# A nanobody against a cyclophilin-like domain-containing protein from Paenibacillus

On this cyclophilin-like domain-containing protein from Paenibacillus, the nanobody covered an exposed strand edge, a neighboring helix and the loop between them. The surface combined hydrophobic side chains with acidic ones on both strand and helix.

Target sequence: MDRTLLTLIIDATGKKTDIELPNTIPLHELLEPMLKGLNEGMALTFQASNYRYYLSSDGSEWNSMDLQQSLEDVKAMDGSYLRIEQVNSFSTI

Starting nanobody: EVQLVESGGGVVQPGGSLRLSCAASGFILSDNEMYWYRQAAGIERELIAAISTSGGGRYVDSVKGRFTISRDNSENTMYLQMNSLRAEDTGLYYCARLVKVRTPGGYLRIQFSWGQGTLVTVSS

Residues are numbered sequentially along each chain, without an antibody numbering scheme. The binder's CDR3 paired with the backbone of target D18 and E20 and reached across to target P33 and M34, while CDR1 and CDR2 met target E29 on the helix.

All structures and binding outcomes here were predicted by modeling, not measured. Each variant was made from, and compared with, the best design so far, called the reference.

## CDR3 along the target strand

The first mutation, Y107H, replaced a CDR3 tyrosine that rested against target L5 and D18. It was predicted to be beneficial, and this variant became the reference. The histidine kept both contacts and also reached target E20, forming a hydrogen bond. That bond probably outweighed the loss of another, between the backbone of binder I110 and target R3.

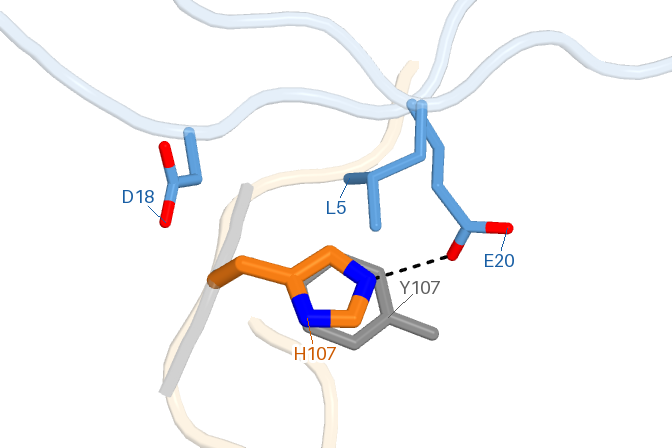
Y107H is shown with the old side chain in gray, the new one in orange, and target L5, D18 and E20 in blue. Throughout, dashed lines are the polar contacts of just the one model drawn; the text counts only contacts that most of the models share.

Binder R109 formed a salt bridge with target E20 while lying against the similarly charged target R3. R109D reversed its charge, and predicted binding was far weaker. The complex could not be modeled with confidence, but repulsion from E20 plausibly cost more than any attraction to R3 returned.

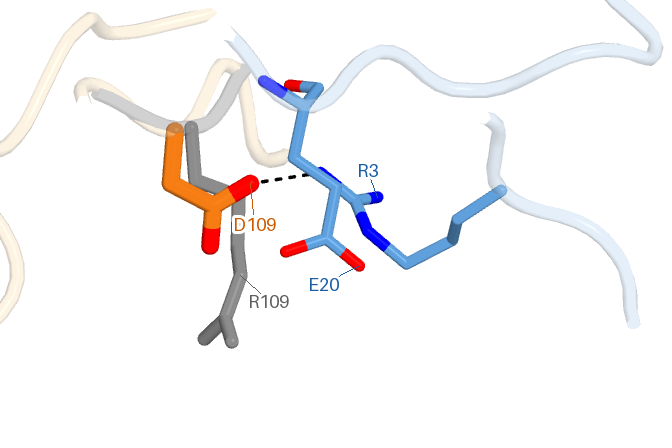
R109D is shown beside target R3 and E20.

R109L put a hydrophobic side chain in place of the same arginine, next to target R3 and E20. This was predicted to be strongly deleterious, and no reliable binding geometry emerged. Leucine could offer nonpolar contact, but presumably nothing to replace the attraction to the glutamate.

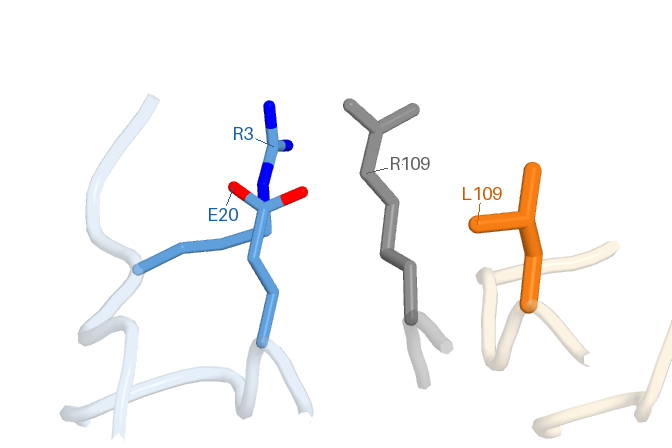
R109L is overlaid on the reference pose, with target R3 and E20.

## CDR3 across the helix, loop and strand

Binder L98, near the start of CDR3, touched P33 in the target helix. L98Y, which introduced a larger aromatic side chain, was predicted to be very harmful. With no dependable structure the cause remained uncertain, although the ring may have been too bulky for the space leucine occupied.

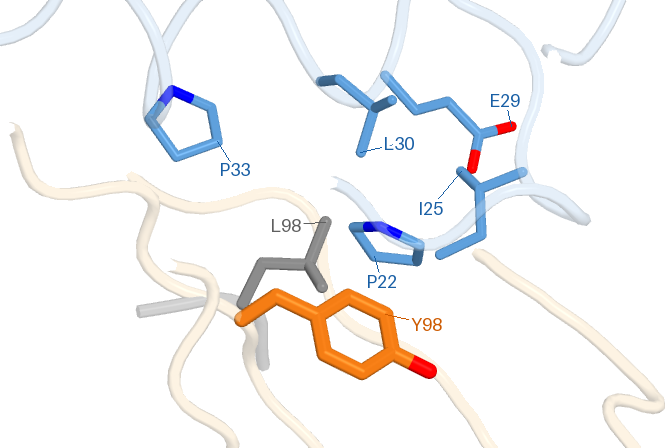
L98Y is superimposed on the reference pose among target P22, I25, E29, L30 and P33.

Toward the other end of CDR3, F112K exchanged a phenylalanine lying against target I25 for lysine. Predicted binding was much weaker, and the nanobody's placement became uncertain. A flexible, charged side chain was probably a poor substitute for a ring covering this hydrophobic loop residue.

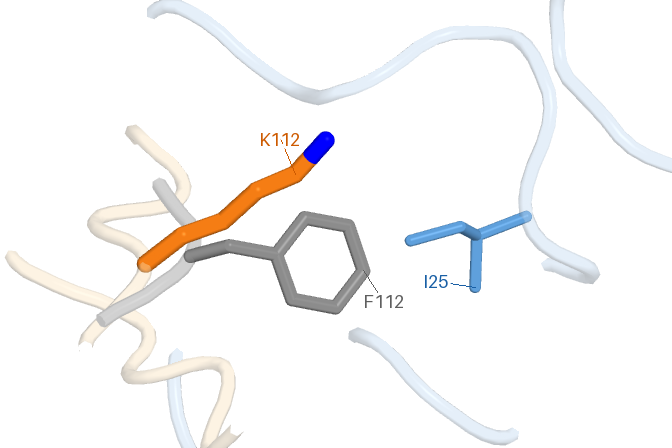
F112K is laid onto the reference pose next to target I25.

R109N placed a short, neutral amide where the binder's arginine had met target R3 and E20. It was predicted to be strongly deleterious and gave no trustworthy model of the complex. Asparagine can form hydrogen bonds, so the result suggested that polarity alone was insufficient here.

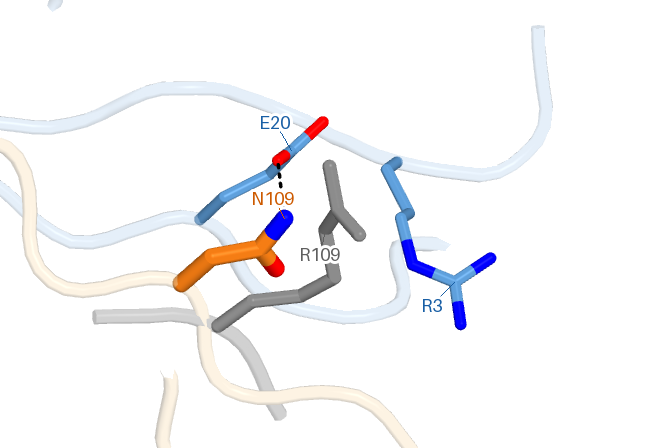
R109N appears with target R3 and E20.

Binder I110 sat between strand and helix, touching target I19, L21, P22, P33 and M34, with its backbone hydrogen-bonded to that of target E20. The change to its isomer, I110L, was predicted to be neutral, and the reference kept isoleucine. Leucine preserved the backbone pairing and traded target I19 for L30. Elsewhere, binder L108 gained contact with target T17, and binder K100 lost its hydrogen bond to the backbone of target P33. The hydrophobic patch apparently accommodated either shape.

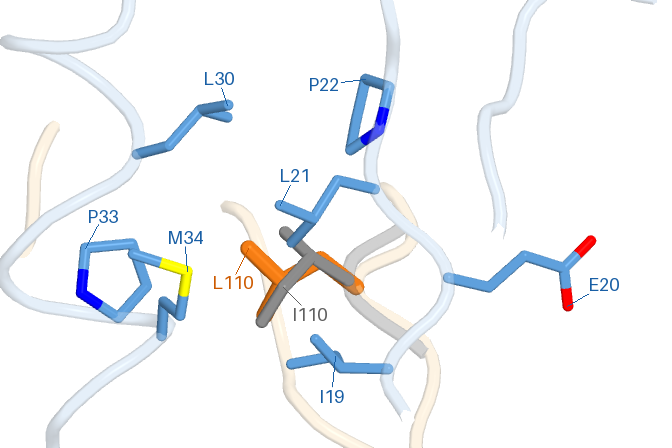
I110L is shown among target I19, E20, L21, P22, L30, P33 and M34.

## Around target glutamates E29 and E20

In CDR1, binder Y35 lay against target E29 and formed a hydrogen bond with it. Y35R brought a positive charge to this position and was predicted to be very harmful. No convincing pose was found. Although arginine complements glutamate in charge, it may have lacked the shape needed to fill the tyrosine's place.

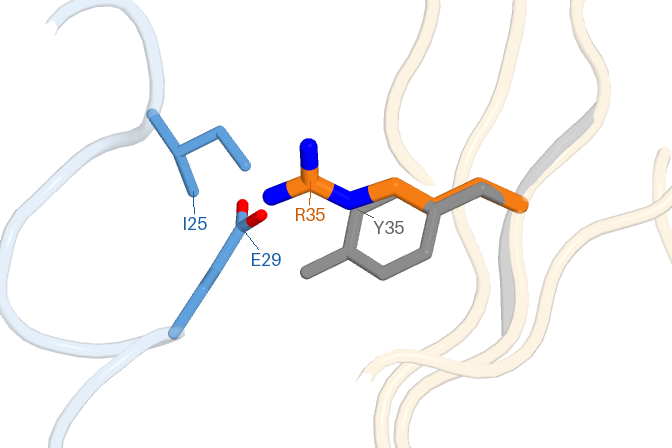
Y35R is overlaid on the reference pose near target I25 and E29.

Back in CDR3, R109Q replaced the arginine paired with target E20 by glutamine, an amide longer than asparagine. Predicted binding was far weaker, with no well-defined complex. The extra reach did not appear to compensate for the missing positive charge.

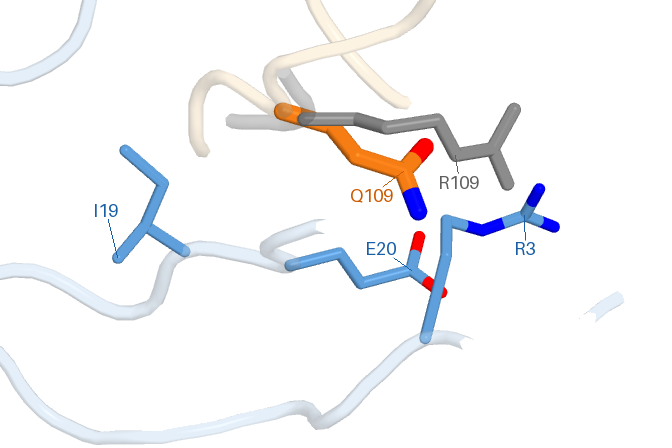
R109Q is superimposed on the reference pose with target R3, I19 and E20.

Binder E33, in CDR1, touched target E29, bringing two acidic groups close together. E33I substituted a branched hydrophobic residue. It was predicted to be strongly beneficial, and Y107H+E33I became the reference. Isoleucine maintained the contact with E29, and binder R58 gained one with target P26. Relief of charge repulsion was the likeliest explanation.

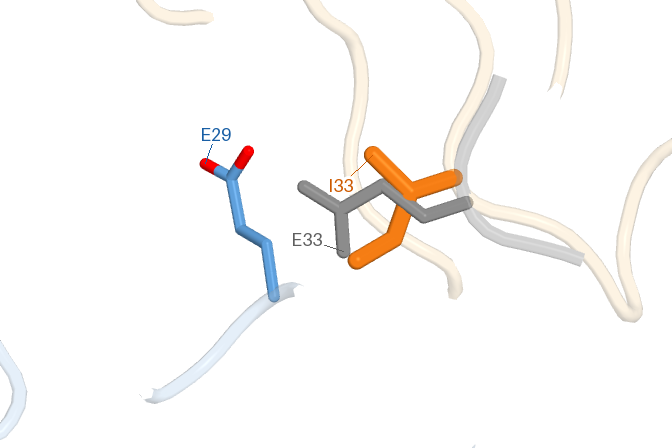
E33I is shown against target E29.

G57T added a side chain at a CDR2 position that had no consistent contact with the target. The mutation was predicted to be harmless but offered no advantage, so glycine stayed. Threonine made no lasting contact either, which probably explained the indifference.

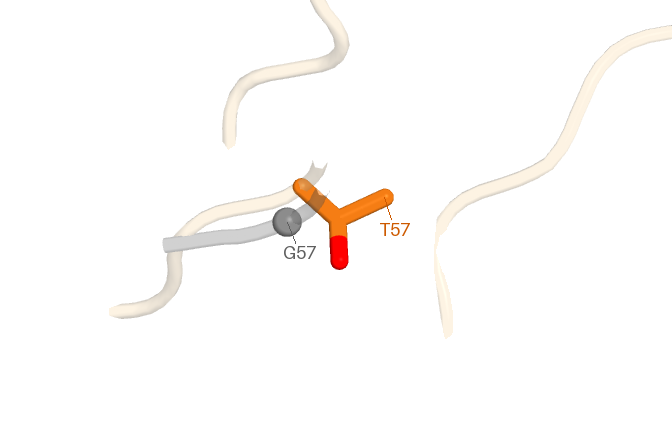
G57T is shown with no target residue near enough to be drawn.

I33N exchanged the binder's new isoleucine, resting on target E29, for a small polar residue. This was predicted to be neutral, and I33 remained in the reference. Asparagine still touched E29 and added a hydrogen bond to its backbone. The similar performance of two such different side chains suggested that the gain from E33I came mainly from removing the negative charge.

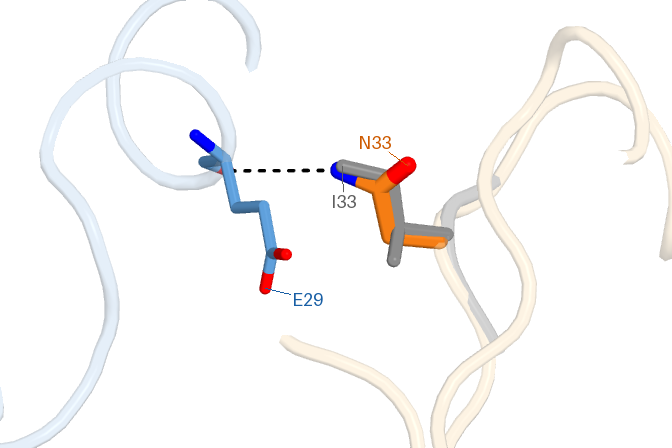
I33N appears beside target E29.

## Side chains on the paired strands

Binder L108 made backbone hydrogen bonds with target D18 and E20, while its side chain leaned on target I19. L108K was predicted to be strongly deleterious. The resulting pose was too uncertain to interpret, but placing a charge against a hydrophobic surface may have carried a heavy cost in lost hydration.

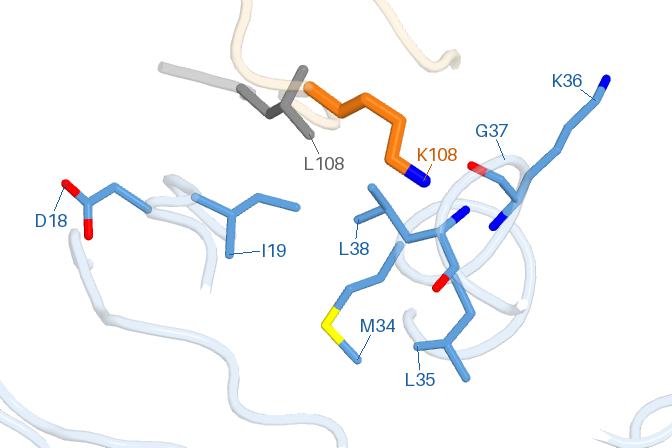
L108K is laid onto the reference pose near target D18, I19 and the stretch from M34 to L38.

R109K substituted lysine for the arginine that touched target R3 and formed the salt bridge with target E20. Predicted binding was about the same, and arginine was retained. Lysine lay against E20 and remained near the charge of R3, although no salt bridge was modeled. A positive charge near E20 therefore seemed more important than the exact geometry of the pair.

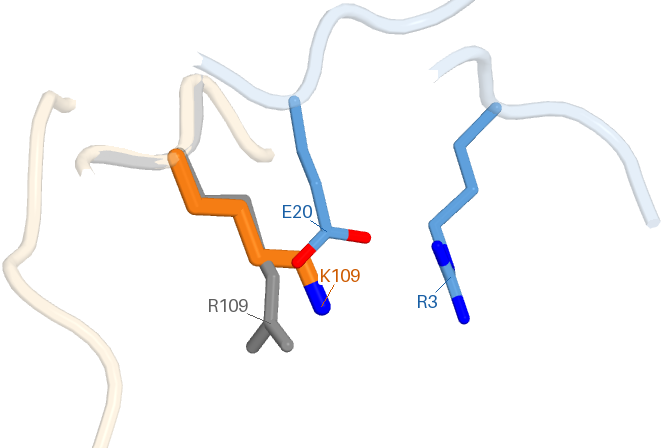
R109K is shown with target R3 and E20.

L108H put an imidazole ring in place of the leucine that contacted target I19. It was predicted to be neutral and was not carried forward. Histidine preserved both the backbone pairing and the contact with I19. Unlike lysine, it is mostly uncharged at neutral pH, which may explain why this position tolerated it.

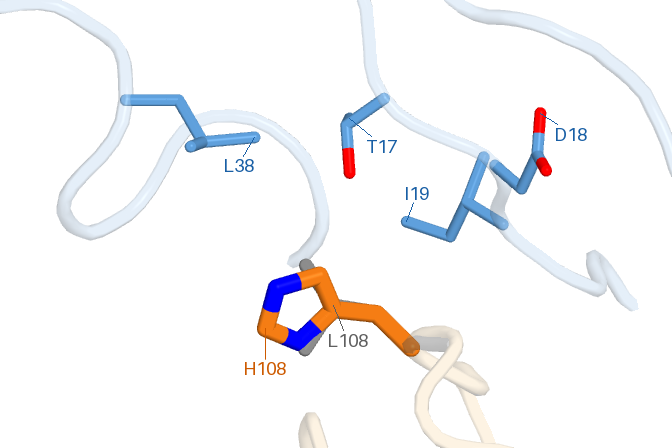
L108H appears among target T17, D18, I19 and L38.

## The binder's arginines in CDR2 and CDR3

Binder R58 reached from CDR2 to form a salt bridge with target E29 and touch target P26. R58V, a change to a short hydrophobic residue, was predicted to be very harmful. Valine made no persistent contact with the target, so the loss probably reflected both the missing charge and the shorter reach.

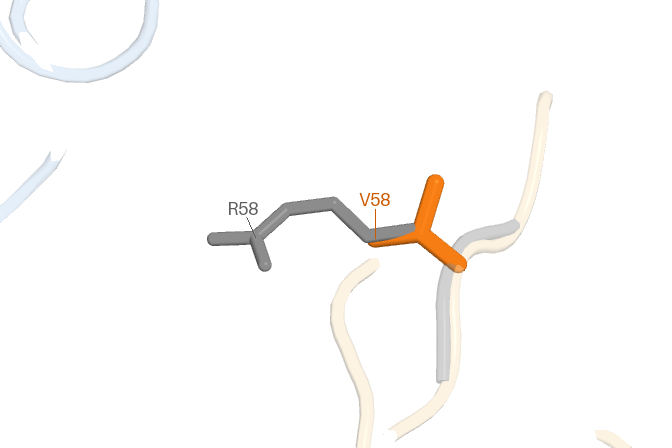
R58V is shown with the reference binder laid onto the new pose and no target residue close enough to draw.

R109W placed a large aromatic side chain where arginine had met target R3 and E20. Predicted binding was much weaker. Tryptophan touched E20 without a salt bridge, and binder H107 lost both its contact and its hydrogen bond with that glutamate. Binder L108 gained contact with target T17, and the backbone of binder I110 bonded to target R3, but these additions apparently could not replace the polar interactions around E20.

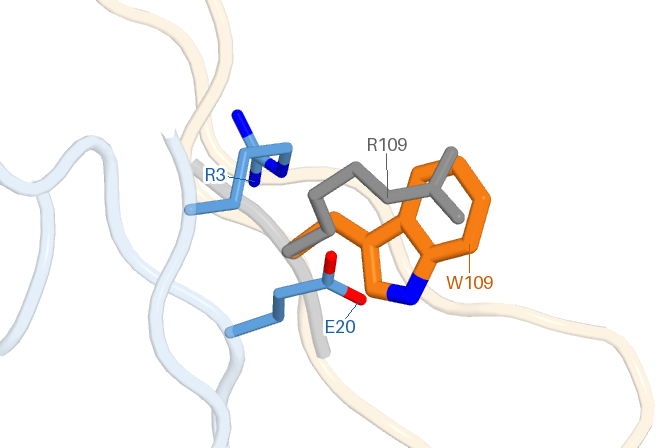
R109W is shown next to target R3 and E20.

R58N replaced the arginine contacting target P26 and E29 with a small amide. It was predicted to be deleterious, though less severely than R58V, and the reference was unchanged. Asparagine also failed to hold any target contact, consistent with a need for length and positive charge. The contacts did not explain why it cost less than valine.

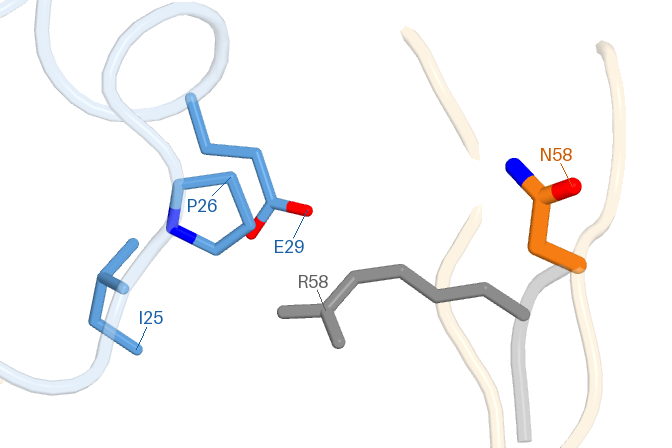
R58N appears with target I25, P26 and E29.

## The interface as a whole

The best design overall was E33I+Y107H. Its interface was modeled with confidence, and its predicted binding was far stronger than that of the starting nanobody.

Final nanobody: EVQLVESGGGVVQPGGSLRLSCAASGFILSDNIMYWYRQAAGIERELIAAISTSGGGRYVDSVKGRFTISRDNSENTMYLQMNSLRAEDTGLYYCARLVKVRTPGGHLRIQFSWGQGTLVTVSS

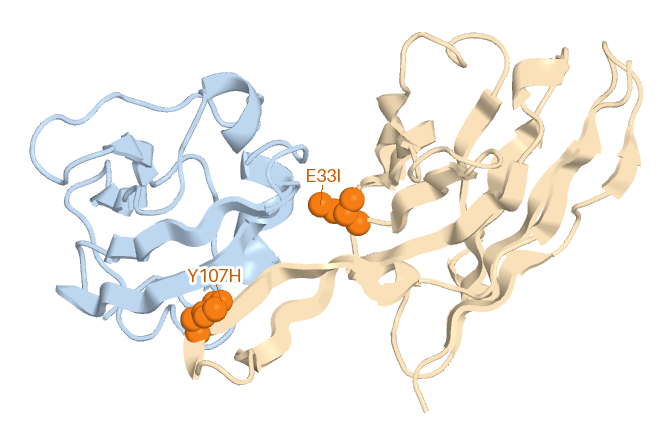
The final complex is shown with the target in pale blue, the binder in pale orange, and the side chains introduced by E33I+Y107H as orange spheres.

Along the target strand, the predictions favored a CDR3 that paired with the backbone of target D18 and E20 through binder positions 108 and 110. Target E20 was best served by histidine at binder 107 and a positive residue, arginine or lysine, at 109. Every acidic or uncharged replacement tried at 109 was predicted to be very harmful.

Over the hydrophobic surface, the predictions favored uncharged binder side chains of suitable size: leucine at 98, leucine or histidine at 108, isoleucine or leucine at 110, and phenylalanine at 112. Lysine at 108 or 112 and tyrosine at 98 were the changes to avoid. Binder K100 hydrogen-bonded to the backbone of target P33, M34 and K36 in the final model, but its importance was not tested.

Around target E29, the favored binder residues were tyrosine at 35, arginine at 58 and an uncharged residue, isoleucine or asparagine, at 33. The predictions argued against an acid at 33, a short neutral side chain at 58 and arginine at 35, suggesting that complementary charge helped only where the side chain also fitted.